# A nanobody against chloroplast ribosomal protein L19

A phenylalanine stood out at this site, sitting on a strand where side chains from both CDR2 and CDR3 of the starting nanobody converged. It belonged to the target, the chloroplastic 50S ribosomal protein L19 of Pinguiococcus pyrenoidosus. All structures and binding effects here were computed, not measured, and may be mistaken.

Target sequence: MTTLANEMKKELRQRQGIELPDYRVGDKVRVSFLQAKSEEKPDDYVGVIIANPKKGVDESILVRGVVKGDCFEVRVPLWSPLLKAVEILEPRCIHKGKKAGRRVRRSKLYYLRNREPSTYM

Starting nanobody: QVQLVESGGGLVQTGGSLRLSCAASGRTSSLNNMGWFRQAPGKEREFVSSINLDIGLEFYANSVKGRFTISRDNAKNTVYLQMNSLKAEDTAVYYCAAERDYRSYMIYEGDVDYWGQGTQVTVSS

Folding the sequences together gives this model.
């Protein structure tokens, strides 16, 4: 199972033609996708990574951000063949003011669900 | 022409779980997004969750984050909404929705092309 999943990930990455950055939970990221069915390109999604659930070919990042003024949580499948890019906009962006630059130690930041994204993005 | 049929609604106690299903039939190859809206008595219908059928992006409204999970089976014609840790405020008629165009990664109510008939979810204490 794990060996087969690793082989599938290698094949999927080759078909995607992308390399993911060394993203971490707590980073502010921009996520973009390849779209073939729309006359207009949808906007990229911007938010803070709060978790990196599931491993293998089901690996994803859980991104909390704002779309048209409303807060959403988005699960981004990292091995989707339509994934174009994950771009780190601001490392460790959840630490502001005197805490700026401090390491993010927790692997999951679910407590941010109780905060407006504007306070930490 | 696409038809959406919901199932899985019912009565459940606070803290309980339900799983909704939405089966799509007809010309489903044109669908881009599928998802769920809900309407409580006296309130406007609101977005709950959606999944992009090509990319696999899942969107969750703030009111359901961490409690609800949207998924689909490999056939691509059925989506599910797993609802955990249910609260009284989750009581509503839940509607399956589908959209044909790639205007956005989530579904806006005004862009919905097909609606299901709705299934009642009632959460009692």
């Amino acid at each position: 199972m794990t060996t087969l999943a690793n082989e599938m990930k290698k094949e999927l990455r080759q078909r995607q033609g992308i390399e993911l950055p060394d993203y971490r939970v707590g980073d502010k990221v921009r996520v973009s996708f390849l779209q073939a069915k729309s006359e207009e390109k949808p906007d990229d999604y911007v938010g803070v990574i709060i978790a990196n659930p599931k491993k293998g070919v089901d690996e994803s990042i859980l991104v909390r951000g704002v779309v048209k003024g409303d807060c959403f949580e988005v699960r981004v499948p990292l091995w989707s063949p339509l994934l174009k890019a994950v771009e780190i906009l601001e490392p460790r962006c959840i630490h502001k003011g005197k805490k700026a630059g401090r390491r993010v130690r927790r692997s999951k930041l679910y407590y941010l669900r109780n905060r407006e994204p504007s306070t930490y993005m | 022409q696409v038809q959406l049929v919901e199932s899985g609604g019912g009565l459940v106690q606070t803290g309980g779980s339900l799983r909704l299903s939405c089966a799509a039939s007809g010309r489903t190859s044109s669908l881009n997004n599928m998802g769920w809206f809900r309407q409580a008595p006296g309130k406007e219908r609101e977005f709950v969750s959606s999944i992009n059928l090509d990319i696999g992006l899942e969107f969750y409204a703030n009111s359901v984050k961490g409690r609800f999970t949207i998924s689909r089976d490999n056939a691509k014609n059925t989506v599910y909404l797993q609802m955990n840790s249910l609260k009284a405020e989750d009581t509503a008629v839940y509607y399956c929705a589908a959209e044909r165009d790639y205007r956005s990664y989530m579904i806006y109510e005004g862009d919905v092309d097909y609606w299901g008939q709705g299934t009642q979810v009632t959460v009692s204490s």

Numbering runs sequentially along each chain, without an antibody scheme, and substitutions always refer to the binder. That phenylalanine was target F33, initially contacted by binder I55, L57 and Y105. Nearby, binder E58 and Y60 paired backbone to backbone with target R75 and E73. Each step modified the current lead, the best design up to that point.

## Around target F33

Step 1 introduced S to A at position 29 and I to L at position 55, and the binder showed a predicted loss in affinity. In CDR1, residue 29 only grazed target K37 either way. In CDR2, leucine reproduced isoleucine's packing on target F33 and L82 and its backbone hydrogen bond to S80. Binder Y60 stopped packing on target E73, but the local contacts offered little explanation.

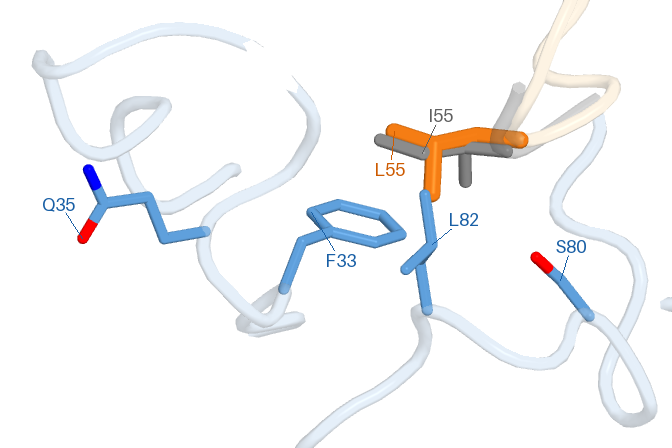
I to L at position 55 near target F33, S80 and L82, with the old side chain gray, the new one orange and target residues blue. Here and below, any dashes link polar atoms that lie close in one sampled model; the text follows the consensus of the predictions, so the two can differ.

With L to Y at position 57 and Y to R at position 108 in step 2, predicted affinity fell sharply. Binder L57 had nestled against target F33, V74 and V76, and Y108 of CDR3 against target K68. The variant could not be placed reliably. Tyrosine may have crowded the hydrophobic patch, or arginine may have been repelled by the lysine.

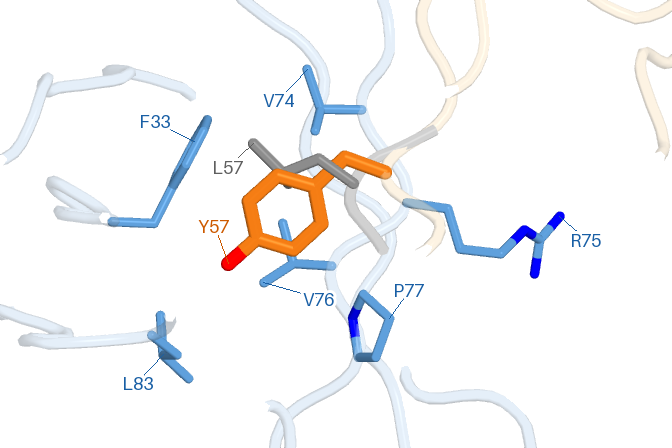
L to Y at position 57 beside target F33, V74 and V76.

The step 3 variant, with E to Q at position 58, Y to R at position 102 and Y to N at position 105, lost strength in the model. Glutamine kept the backbone pairing with target R75 but surrendered the salt bridge, a plausible cost. In CDR3, residue 102 shifted from target S38 to Q35 and A36, while residue 105 traded packing on target F33 and P42 for hydrogen bonds to D43 and Y45.

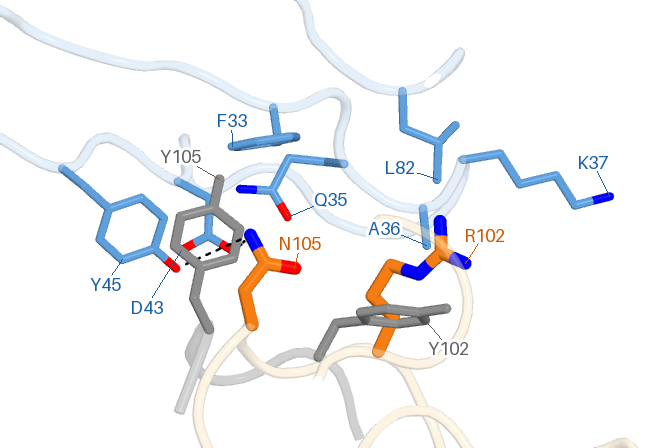
Y to N at position 105 and Y to R at position 102 among target F33, Q35, A36, D43 and Y45.

With I to N at position 55 and S to L at position 104 in place, the step 4 binder was predicted to outperform the current lead, and replaced it. Asparagine preserved the contacts with target F33, S80 and L82. Leucine packed on target D43, where serine had found no steady partner. CDR3 also resettled: binder I107 gained target V67 and F72, while Y105 and M106 lost packing. The credit could not be divided.

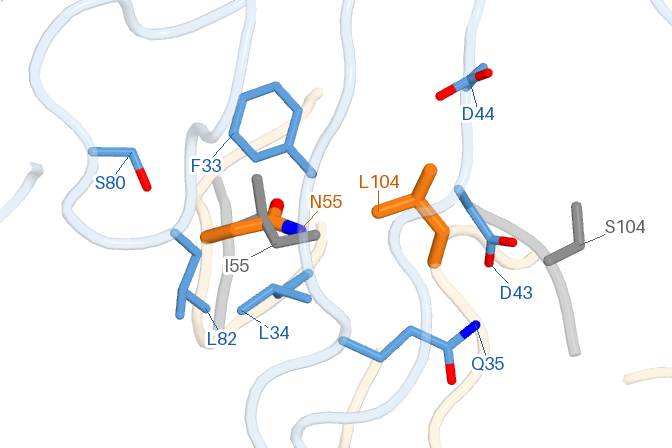
I to N at position 55 and S to L at position 104 near target F33, D43, S80 and L82.

## CDR1, CDR2 and the target's Q35 loop

Step 5 changed N to Y at position 32, and the modelled hold on the target became much looser. This CDR1 asparagine had made no lasting target contact, yet the variant had no dependable pose. The contacts did not explain it; perhaps the large ring disturbed the neighbouring binder loops.

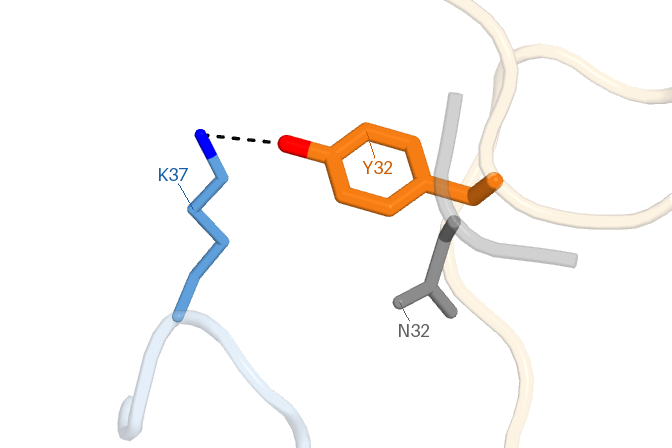
N to Y at position 32, shown with target K37.

Introduced in step 6, L to M at position 57 was a predicted improvement and was carried forward. Leucine had packed on target F33 and V76, whereas methionine here retained only F33. However, binder N52 and N55 gained hydrogen bonds to the backbone of target Q35 and L34, respectively. The flexible, unbranched side chain may have let CDR2 settle against that loop.

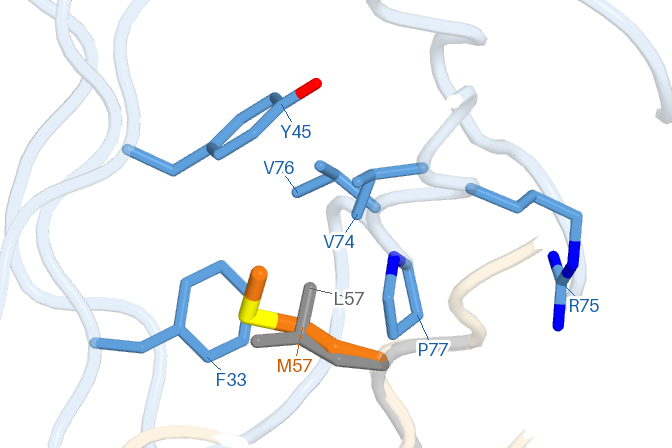
L to M at position 57 beside target F33, V74 and V76.

After D to M at position 54, N to M at position 55 and M to W at position 57 in step 7, the binder showed a large computed loss in affinity. No convincing complex emerged. Binder D54 had rested on target A36, N55 had bonded to the backbone of target L34, and M57 had covered target F33. Losing the amide and forcing in an indole were both plausible causes.

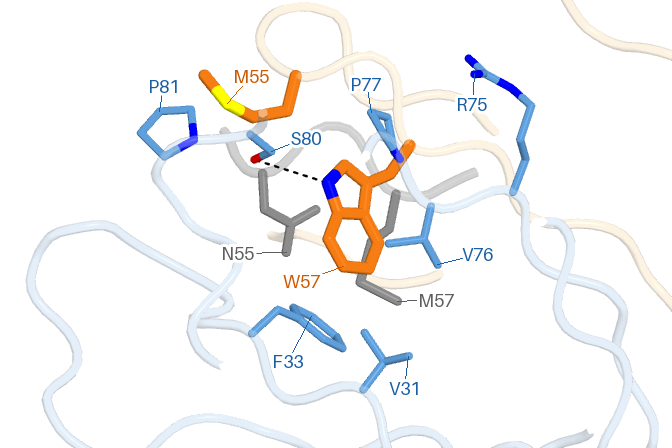
M to W at position 57 and N to M at position 55 near target F33, V76 and S80.

With D to N at position 54, Y to K at position 102 and Y to F at position 105 in step 8, predicted affinity rose, and all three entered the current lead. Binder N54 stayed on target A36 and added a hydrogen bond to the Q35 backbone; unlike aspartate, its amide can donate to a carbonyl. Residue 102 exchanged packing on target A36 for a hydrogen bond to S38. Residue 105 gave up a bond to the target D44 backbone and returned to F33. Any of these could have contributed.

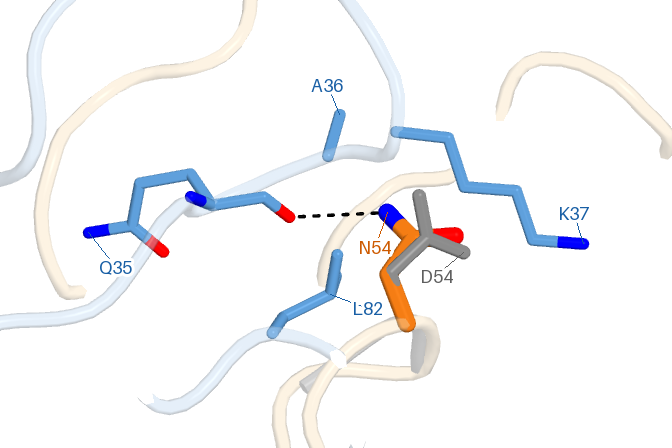
D to N at position 54 beside target Q35, A36 and K37.

The step 9 variant, carrying N to L at position 55, K to H at position 102 and F to L at position 105, was predicted to lose much of that strength. Binder L55 packed on target F33, Q35 and L82 but lacked the bond to L34, and binder N52 and N54 lost theirs to the Q35 backbone. Histidine lost target S38, while residue 105 still reached target F33. Extra hydrophobic contact apparently could not replace the polar network.

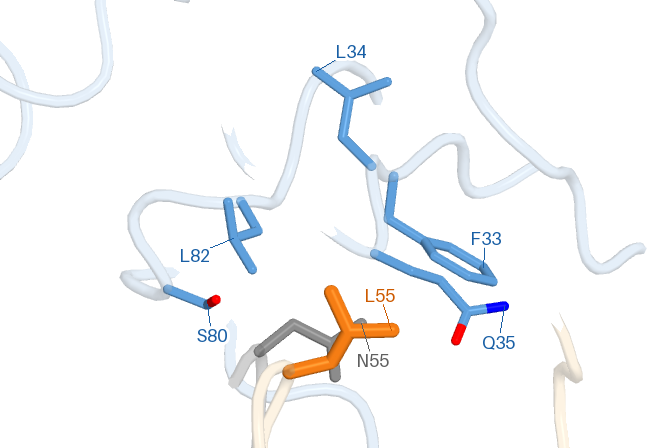
N to L at position 55 among target F33, L34, Q35 and L82.

## Along the target's strands

With G to L at position 56, F to H at position 59 and F to V at position 105, the step 10 binder fell far short of the current lead in the prediction. In CDR2, residue 56 still only skimmed target R75 and P77, and residue 59 kept target V74 but lost Y45. Valine no longer reached target F33, and binder N54 and L104 lost hydrogen bonds to target Q35. Reduced aromatic packing probably contributed, though replacing glycine could also have strained the loop.

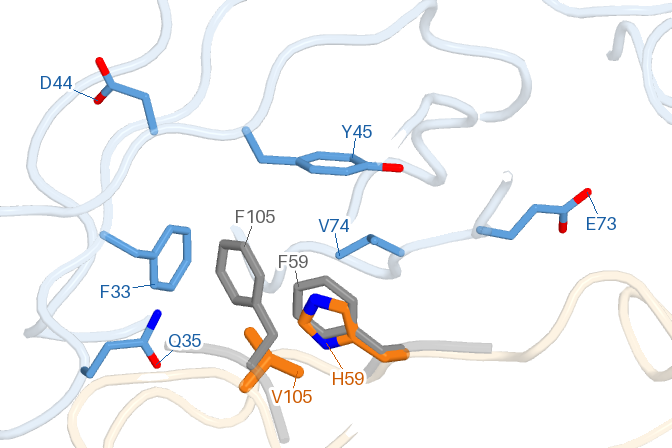
F to H at position 59 and F to V at position 105 near target F33, Y45 and V74.

Step 11 combined E to S at position 58 with Y to I at position 108, and the computed grip was far looser. Serine kept the backbone pairing with target R75 but lost the packing and salt bridge. Isoleucine found no stable contact, where tyrosine had packed on target K68 and hydrogen-bonded to D70 and the V67 backbone. Binder I107 also left target V67 and F72, so separate anchors seemed to weaken together.

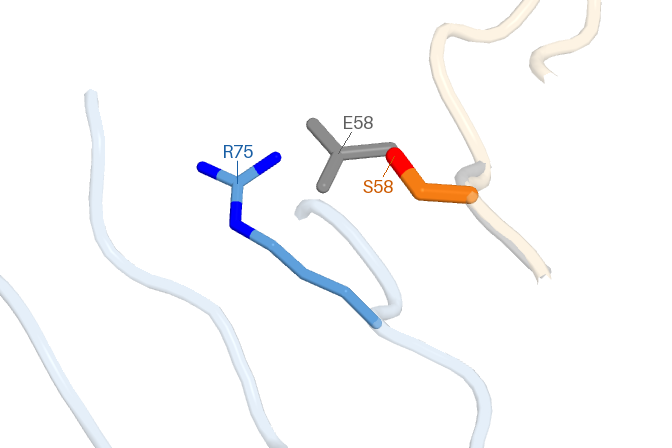
E to S at position 58 opposite target R75.

In step 12, N to K at position 54, M to I at position 57 and E to V at position 58 were a major predicted setback. Their predecessors had engaged target Q35 and A36, F33 and V76, and R75, respectively. No trustworthy pose was found, leaving the cause uncertain, although valine could not have kept the salt bridge.

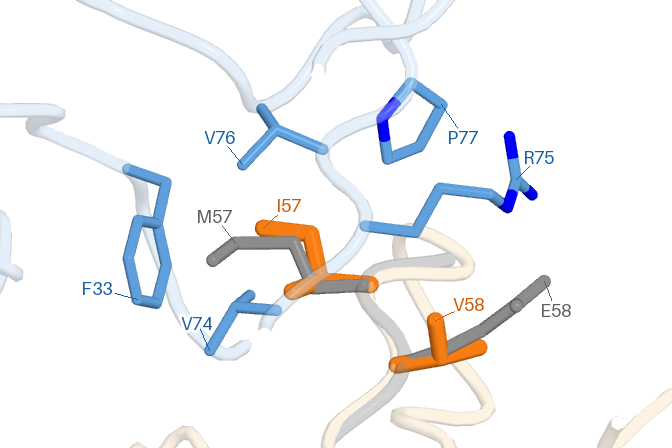
M to I at position 57 and E to V at position 58, laid onto the earlier design's pose near target F33, R75 and V76.

## CDR3 and the neighbouring CDRs

After Y to H at position 108 alone, in step 13, predicted affinity declined. Histidine merely brushed target K68 and D70, losing tyrosine's packing and its hydrogen bonds to target V67 and D70. Packing around target F33 and Y45 also shuffled. The shorter ring presumably lacked the reach of tyrosine's hydroxyl.

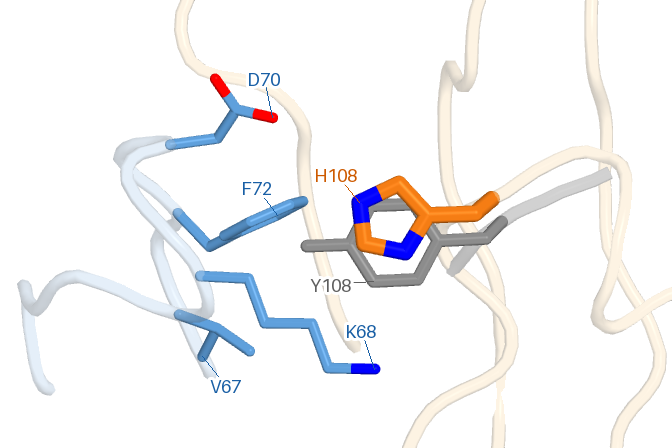
Y to H at position 108 beside target V67, K68 and D70.

With L to S at position 104 in step 14, modelled affinity held roughly steady, and leucine was retained. Serine lost the packing on target D43 but kept the backbone hydrogen bond to Q35. Binder I107 lost its packing while K102 and F105 gained some. Leucine thus looked dispensable here, hinting that N55 had mattered more in step 4, although the background had since changed.

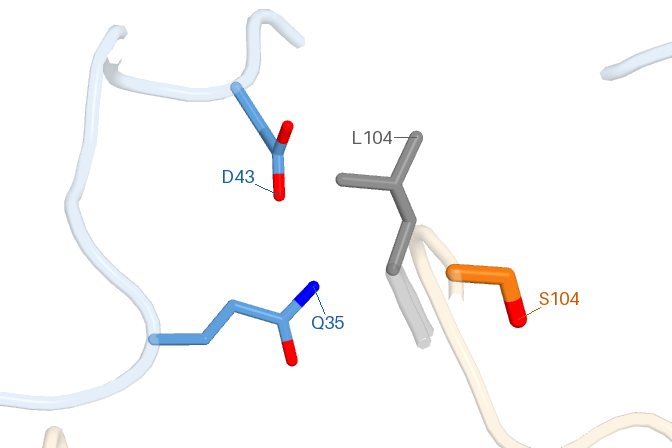
L to S at position 104 near target Q35 and D43.

The step 15 variant, with N to R at position 52 and G to I at position 56, made a much weaker predicted interaction. Arginine lay against target F33 and Q35 without asparagine's hydrogen bonds to Q35. Isoleucine gained packing on target P77, but neighbouring binder N55 lost its bonds to target L34 and S80. The added bulk probably displaced CDR2.

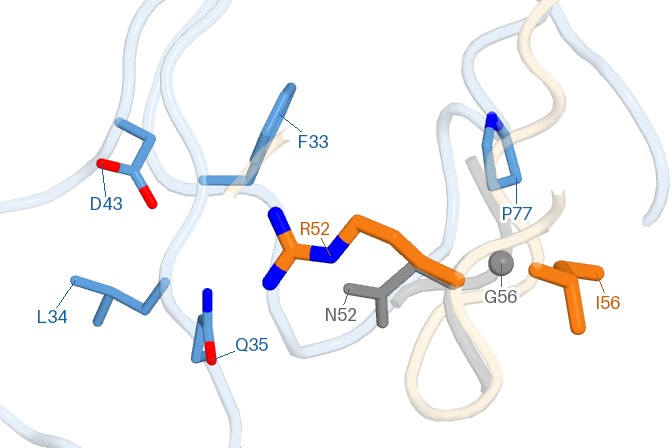
N to R at position 52 and G to I at position 56 near target F33, Q35 and P77.

With F to N at position 105, I to R at position 107 and Y to E at position 108, the step 16 binder was expected to underperform the current lead. Asparagine left target F33 to bond with Q35, and arginine kept target F72 but lost V67. Glutamate scarcely met target K68 despite the opposite charge, and tyrosine's hydrogen bonds disappeared. This surface seemed to favor shape and packing over added charge.

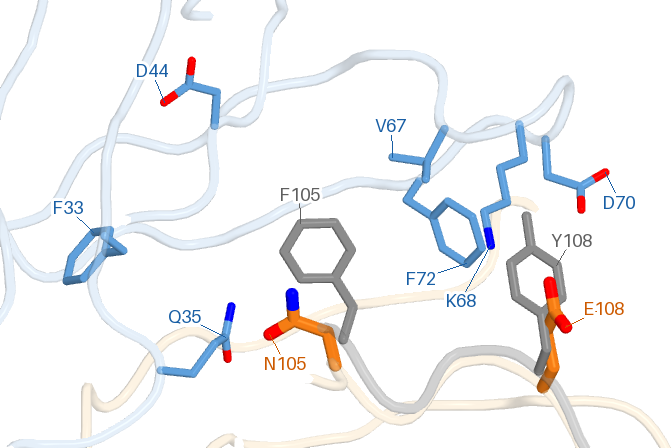
Y to E at position 108 and F to N at position 105 near target F33, Q35, K68 and D70.

Step 17 paired N to I at position 32 with K to R at position 102, and the predicted hold was neither clearly tighter nor looser, so neither was adopted. Residue 32 stayed peripheral, near target A36. Arginine lost lysine's hydrogen bond to target S38 and only grazed Q35, suggesting that this bond was not essential.

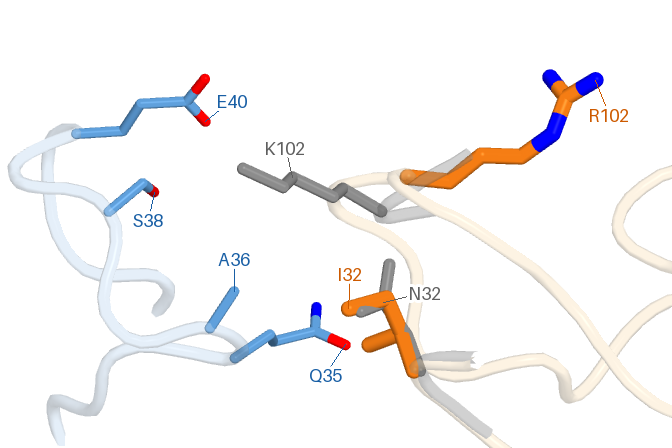
K to R at position 102 and N to I at position 32 near target Q35, A36 and S38.

## The complete interface

The best design came from step 8 and was predicted to bind far better than the start, with a confidently modelled interface. It carried new residues N54, N55, M57, K102, L104 and F105.

Final sequence: QVQLVESGGGLVQTGGSLRLSCAASGRTSSLNNMGWFRQAPGKEREFVSSINLNNGMEFYANSVKGRFTISRDNAKNTVYLQMNSLKAEDTAVYYCAAERDKRLFMIYEGDVDYWGQGTQVTVSS

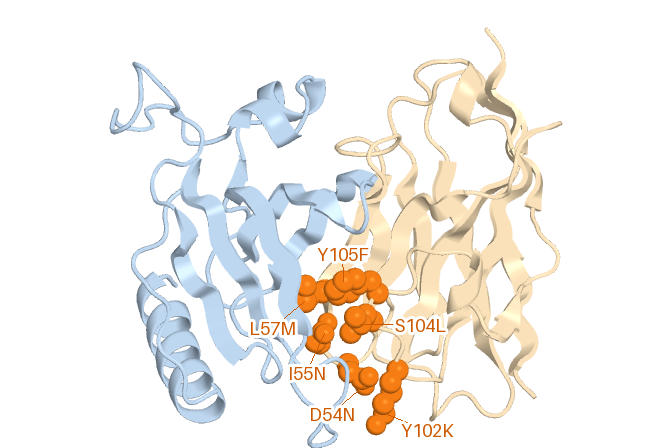
The whole final complex, with the target pale blue, the binder pale orange and side chains that differ from the start as orange spheres.

The predictions favored small amides at binder positions 52, 54 and 55, hydrogen-bonding to the backbone of target L34 and Q35, with glycine retained at 56. Around target F33 they favored flexible methionine at 57 and phenylalanine at 105. Binder E58 and Y60 paired with the target strand, the glutamate adding a salt bridge to R75, while binder F59 covered target Y45 and V74. The target's V67 to F72 stretch suited hydrophobic I107 and the long, hydrogen-bonding ring of Y108. Positions 102 and 104 appeared more forgiving.

The predictions disfavored tyrosine at 32 and histidine at 108, each tested alone. Less certainly, since the substitutions came in groups, they argued against large rings at 57, bulk at 52 or 56, hydrophobic replacements for N55, and removing the acid at 58.